The target is Cu-Zn superoxide dismutase from Maricaulaceae.

Target sequence: MKRPFRTLACTAALGASAFSVPALAADHHQESAHAPDEAHATLIDRARNEIGHARFQQGPTGVLITIELDTPVQSAHGWHGVHLHMIGDCSNEDFTSSGGHINPSSHEHGLLNAEGPDNADLPNIYVHEDGALRAQVFTDRVSLHGEYDAPALLDDNGSALVIHDNQDDHSSQPIGGAGARHVCGVIEASR

Starting minibinder sequence: GPEVEVKKTKDVIIIVISHKGYNFILTFNGGSEKNVRKAEELLERFLEFLAENDPEDPDLYKKISEEFGEFLKYAVIQYLRV

The two are predicted to dock like this:
Amino acid sequence: MKRPFRTLACTAALGASAFSVPALAADHHQESAHAPDEAHATLIDRARNEIGHARFQQGPTGVLITIELDTPVQSAHGWHGVHLHMIGDCSNEDFTSSGGHINPSSHEHGLLNAEGPDNADLPNIYVHEDGALRAQVFTDRVSLHGEYDAPALLDDNGSALVIHDNQDDHSSQPIGGAGARHVCGVIEASR
Amino acid sequence: GPEVEVKKTKDVIIIVISHKGYNFILTFNGGSEKNVRKAEELLERFLEFLAENDPEDPDLYKKISEEFGEFLKYAVIQYLRV
């Protein structure tokens, strides 16, 4: 009988963060007690080159996201939409494996929409002429582990940060005209 | 006709429908058998909707929200031109 294995090994690889577990080991759930207050993502382009990094720091009322791009596509000069996606999976060519935007409340898209924002809405970032970017943005609509009753970035499905081809207009549906997914990074706990 | 790709994990179902230069991405949170059936129901109805509606319609999302509102509690529906 080779059960665990498979699904469990895949699940363990995917949820390898935690748990085949234990029952009454009272000393356990150290991950809950010492849950990391930071996460990170390695950002890749569609050719799967590593082009930057993102850092996620849990604050008392929101998450501070620091985004750094070192070698983005040179034609990417200008404003770009940035969103948080429901699934920590950047494995397919157009990054649709990351699923849709995090939005358990089913709000409309848009920081400037009276019927929004959704949980994944973030300000645009600006890529300079030489392709570099350094930005910090803040959101109180997600959390690392469910803090302040916000959706967790580090849940069983994980999450991904996605930078889109176009500027987000922050109001039109369903994604503000942001277009294709050109940069993706799986959000993972830091130690 | 529309081309449909389905990915299932333990906890999530992602349906990508490629139609008339658009990708429609339906993401269902929860992999229980009941959610599989809801996803199948939404897919069938959504394909019928796409047969009757133009993806270039500026009111497309409003029509999606009005017709599929009950599914928005279980699924995220997004689309983009490719």

All structures and effects on binding described here are computed, so they are plausible estimates rather than measurements.

The first design puts K73N into the starting binder, and predicted affinity decreases. K73 sits in a binder loop and only grazes the target's S106, yet with the shorter, neutral asparagine the binder cannot be placed reliably on the target. So light a contact does not explain the loss. The starting sequence remains the incumbent, the best design so far and the base for the next one.

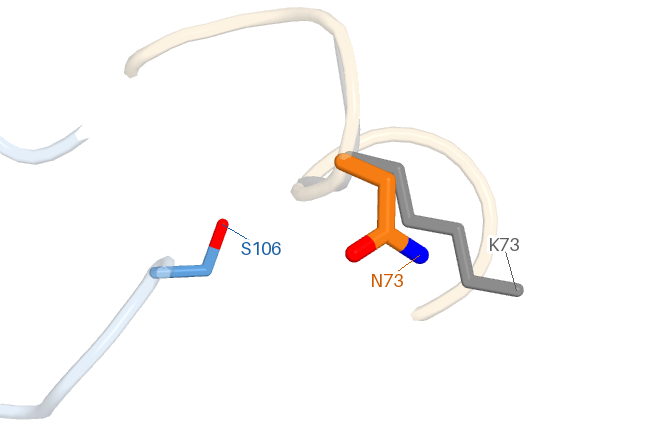
K73N is overlaid on the earlier design's pose near target S106, with the old side chain in gray, the new one in orange and the target in blue. Each close-up shows one of several predicted models, with close polar atoms joined by dashes; the text counts only contacts that most of the models share.

Y61L+L72F is predicted to weaken binding. Both positions are in the binder's second helix, where Y61 rests against target Q173 and P174, and the backbone of L72 hydrogen-bonds to target S106. The mutant has no dependable binding mode. Aromatic rings stack well against proline, so removing the tyrosine is a plausible cause, but this design cannot separate it from the added bulk at 72. Neither mutation is kept.

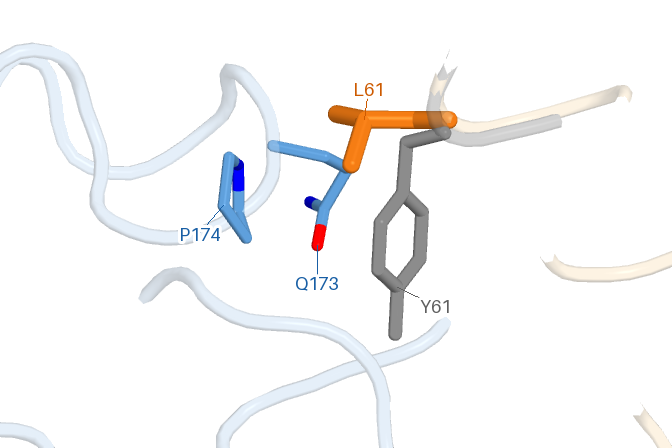
Y61L is laid onto the earlier pose beside target Q173 and P174.

With I14V, predicted binding is essentially unchanged. On the binder's second strand, I14 touches target S97 and G99, while valine, one carbon smaller, keeps only G99. The contact isoleucine makes with S97 therefore seems to contribute little in this setting. The mutation is not carried forward.

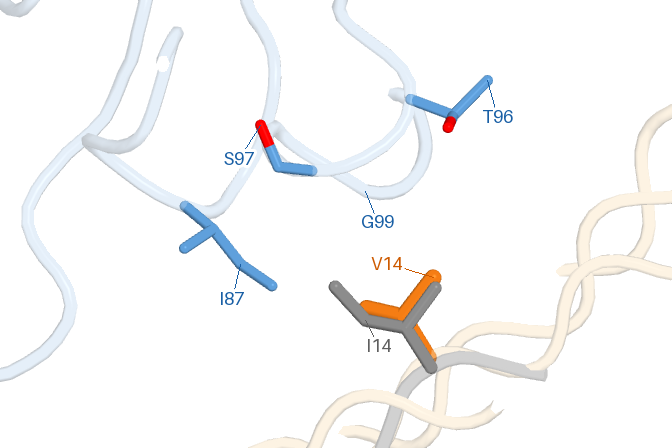
I14V is shown with target I87, T96, S97 and G99.

Y61A brings a predicted loss. Alanine strips the binder's second helix of the ring that lies against target Q173 and P174, and the placement of the binder becomes uncertain. Because this mutation comes alone, it shows that the side chain at 61 matters to the prediction, probably as a broad surface covering the proline. Tyrosine stays.

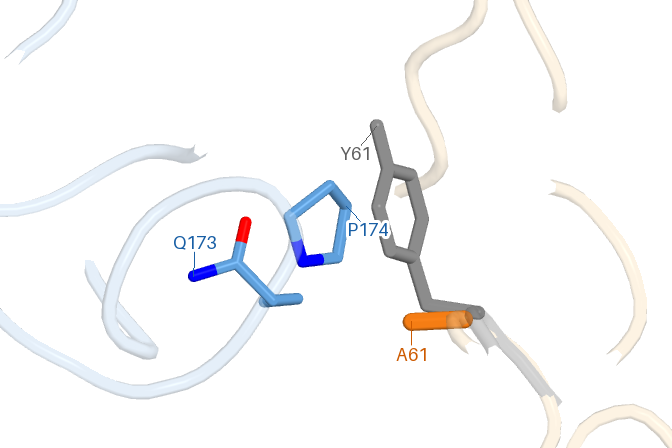
Y61A is superimposed on the earlier pose, with target Q173 and P174.

With K7M, the modelled interface deteriorates. On the binder's first strand, K7 makes only glancing contact with target N92 and S97, and the methionine version yields no trustworthy complex. Methionine keeps much of lysine's length but drops its charge, which may suit this polar edge less well, though the contacts themselves offer little explanation. The lysine is retained.

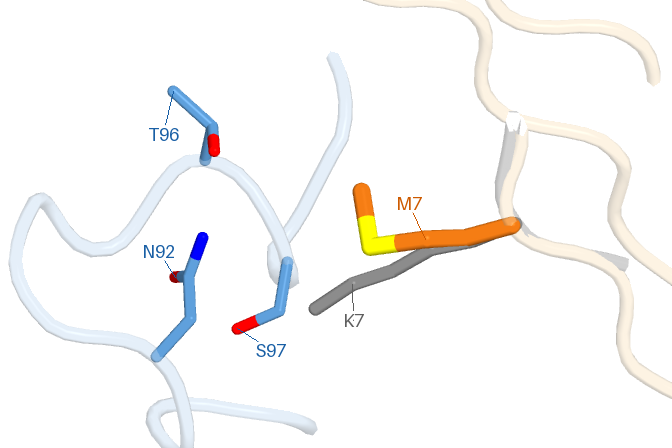
K7M is placed on the earlier pose near target N92, T96 and S97.

K10Q+Y61S lowers predicted affinity. K10, in a binder loop, has no lasting contact with the target, whereas Y61 covers target Q173 and P174. The double mutant finds no convincing position on the target. Serine, like alanine, is too small to stand in for the ring, so Y61S is the likelier cause, although a contribution from K10Q cannot be excluded. Both are dropped.

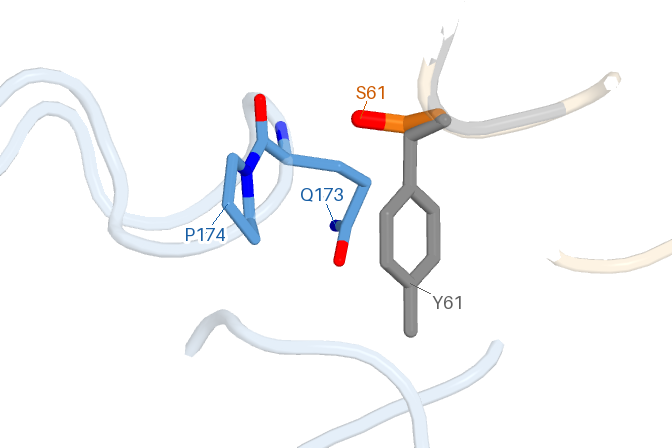
Y61S is overlaid on the earlier pose next to target Q173 and P174.

V16Q reduces predicted binding. The valine, on the binder's second strand, just reaches target T96, and with glutamine no clear docking arrangement emerges. A branched, nonpolar residue suits both a strand and the methyl group of a nearby threonine, so a polar replacement may serve the fold or the interface less well. The starting sequence is still the incumbent.

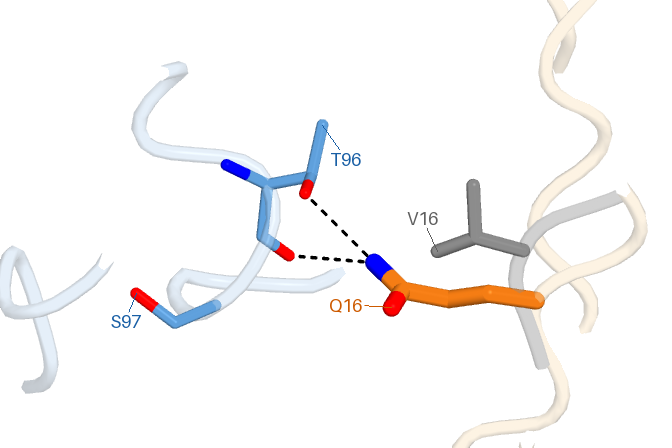
V16Q appears with target T96 and S97.

With D11N+V12Y, predicted affinity increases. The binder's loop residue D11 lies close to target D156, pairing like charges, whereas neutral N11 avoids that repulsion and rests against target N157. At the start of the binder's second strand, V12 touches target I87 and N157, and the larger Y12 keeps both while reaching M86. Elsewhere, binder V16 settles against target T96 and binder T27 against target G99, while binder Q78 loses its hydrogen bond to the backbone of target H101. Charge relief and wider nonpolar coverage could each help, and their shares cannot be separated. This design becomes the incumbent.

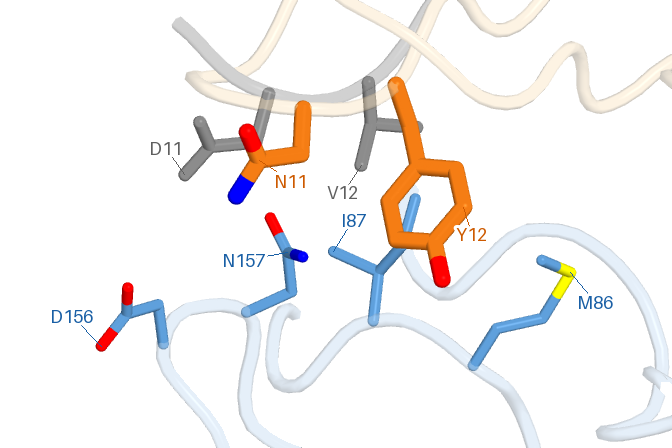
D11N+V12Y is shown with target M86, I87, D156 and N157.

T27V causes a large predicted loss. On the binder's third strand, T27 contacts target M86 and G99 and hydrogen-bonds to the backbone of G100. Valine has nearly the same shape but no hydroxyl, and it keeps only G99. The binder shifts, with N11 leaving target N157 and Q78 giving up its contact with target G100 and its hydrogen bond to H101. The hydroxyl probably holds the strand in place against the target loop, and T27 is kept.

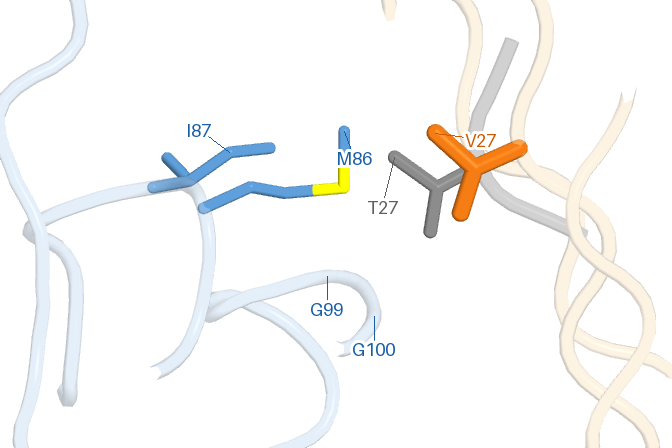
T27V is drawn among target M86, I87, G99 and G100.

K10Q+Y79L is predicted to weaken binding greatly. Neither lysine nor glutamine at binder position 10 engages the target consistently. Y79, on the binder's fourth strand, lies against target P174, but leucine makes no stable contact and the binder docks differently. The missing ring is the more likely explanation, although Y79L is not tested alone. The incumbent stands.

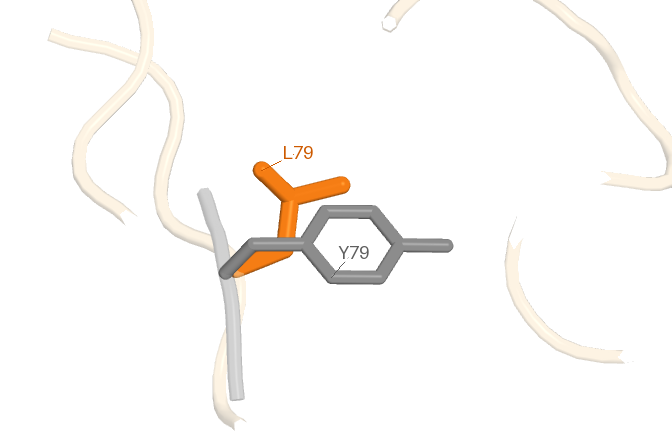
Y79L is shown with the old binder laid onto the new pose and no target residue near enough to draw.

With I77Y, the modelled interface deteriorates sharply. I77, also on the binder's fourth strand, only brushes target P174, yet tyrosine leaves the complex without a reliable arrangement. That faint contact cannot account for so large an effect. The bigger ring may crowd the interface or disturb the binder's own packing. The mutation is discarded.

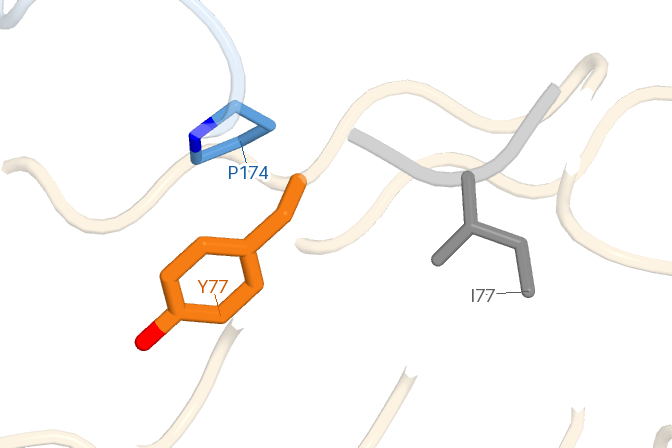
I77Y is superimposed on the earlier pose beside target P174.

Y61R lowers predicted affinity steeply. The tyrosine's packing against target Q173 and P174 gives way to a binder whose position is unresolved. Arginine is large, so size alone apparently does not satisfy this site. Taken with the leucine, alanine and serine designs, the result suggests a preference for a flat aromatic face, and Y61 remains.

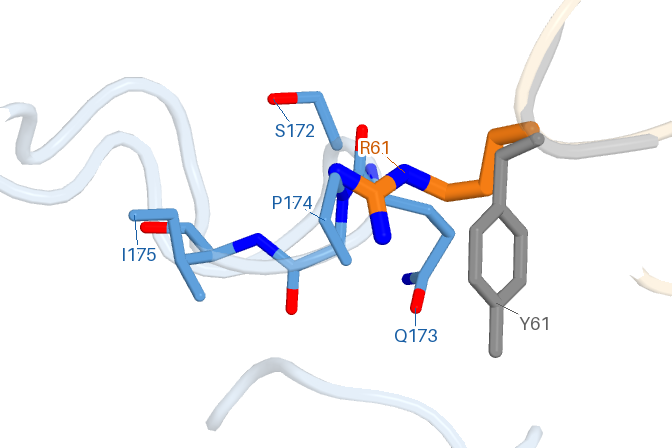
Y61R is placed on the earlier pose with target S172, Q173, P174 and I175.

For I14V+V16S, predicted binding is much reduced. In the incumbent, these second-strand residues form a patch, with I14 against target I87, S97 and G99, and V16 against target T96. Shrinking both leaves no credible binding mode. I14V alone is about neutral and V16Q alone is unfavorable, which points toward the polar serine, but those comparisons come from the starting binder and may not transfer. Neither mutation is adopted.

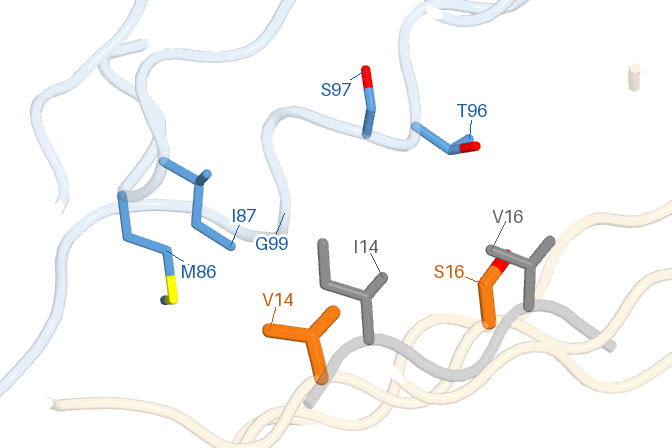
I14V+V16S is shown with target M86, I87, T96, S97 and G99.

I14L gives a large predicted gain. Leucine keeps the contacts with target I87 and S97 and releases G99, which binder I25 now touches instead. Binder N11 gains packing against target D156 and a hydrogen bond to its backbone, while binder Y12 loses target M86 and binder T27 loses G99. Leucine and isoleucine are the same size, so the benefit probably comes from shape: branching farther from the backbone may let the sheet seat better. This design is the new incumbent.

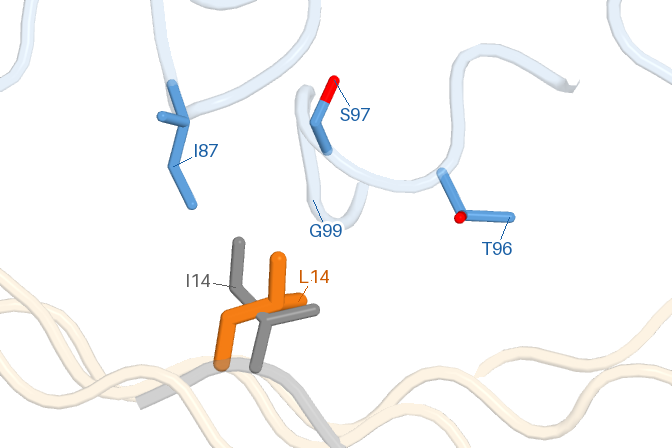
I14L appears with target I87, T96, S97 and G99.

With I25T+T27L, predicted affinity falls sharply. On the binder's third strand, I25 covers target T96 and G99, while T27 touches target M86 and I87 and hydrogen-bonds to the G100 backbone. The mutant cannot be docked with any certainty. Leucine, like valine, lacks the hydroxyl at 27, which could be enough to explain the loss, but the smaller, more polar residue at 25 may add to it. Both mutations are set aside.

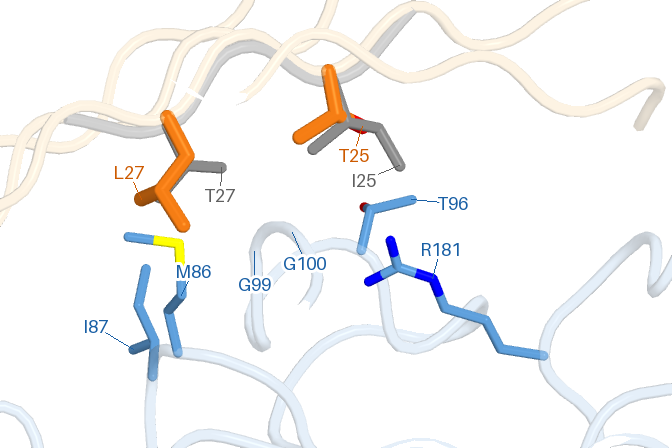
I25T+T27L is overlaid on the earlier pose with target M86, I87, T96, G99, G100 and R181.

Q78T leaves predicted binding about the same. On the binder's fourth strand, Q78 hydrogen-bonds to both the backbone and the side chain of target H101 and lies against H101 and I175. The shorter threonine merely skims target G100, P174, I175 and R181, and binder L80 also loses target I175 and G179. The contacts do not explain why this costs so little, but the hydrogen bonds at 78 appear more dispensable than the one at 27. The incumbent keeps Q78.

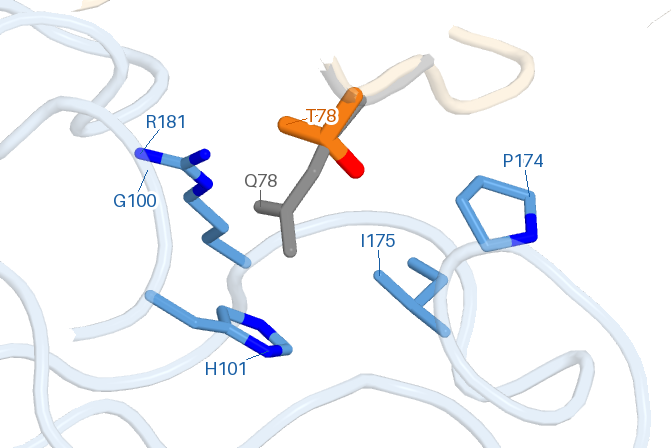
Q78T is drawn with target G100, H101, P174, I175 and R181.

With L80E, the modelled interface improves. Near the end of the binder's fourth strand, L80 touches target I175, G179 and A180. Glutamate keeps G179 and A180, gives up I175, and both packs against target R181 and forms a salt bridge with it. Binder Q78 gains contact with target P174, while binder N11 loses its hydrogen bond to the D156 backbone and its contact with N157. The new charge pair probably outweighs those losses, and the mutation is kept.

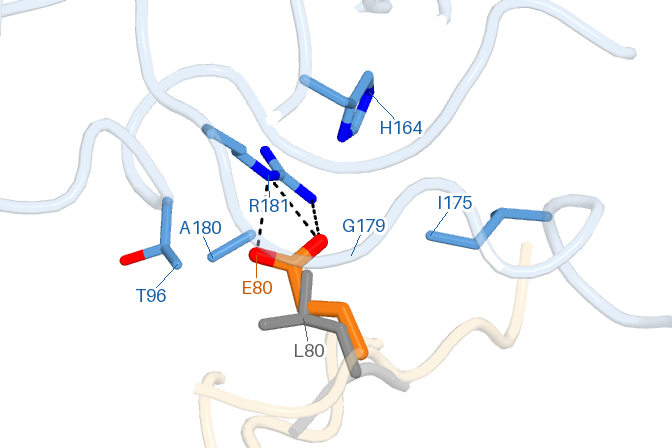
L80E is shown with target T96, H164, I175, G179, A180 and R181.

The best design overall carries D11N+V12Y+I14L+L80E. Its predicted binding is far stronger than that of the starting binder, and its interface is modelled with confidence.

Final minibinder sequence: GPEVEVKKTKNYILIVISHKGYNFILTFNGGSEKNVRKAEELLERFLEFLAENDPEDPDLYKKISEEFGEFLKYAVIQYERV

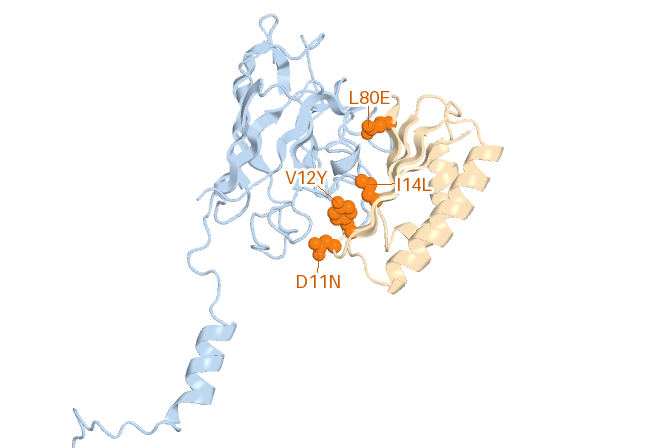
The whole final complex is shown with the target in pale blue, the binder in pale orange and the side chains that differ from the start as orange spheres.

The predictions favor a binder that lays a sheet across the target's loops, with well-fitted, largely nonpolar side chains over target M86, I87, T96, S97 and G99. Leucine is clearly preferred to isoleucine at binder position 14, with V16 and I25 covering target T96 alongside it. Binder position 27 is best served by threonine, apparently for its hydrogen bond to the G100 backbone. Target P174 favors an aromatic ring at binder position 61 and probably another at 79.

Around this core, the predictions reward compatible charges. Glutamate at binder position 80 pairs with target R181, and binder K7 forms a salt bridge with target D89 in the final complex. A neutral N11 near target D156 and an aromatic Y12 over target I87 are favored as a pair. Binder position 78 is more forgiving, accepting glutamine or threonine. The changes to avoid, by these predictions, are removing the hydroxyl at 27 or the ring at 61, making 16 polar, putting a bulky ring at 77 and neutralizing the lysines at 7 or 73, and probably also losing the ring at 79 or placing an acid beside target D156.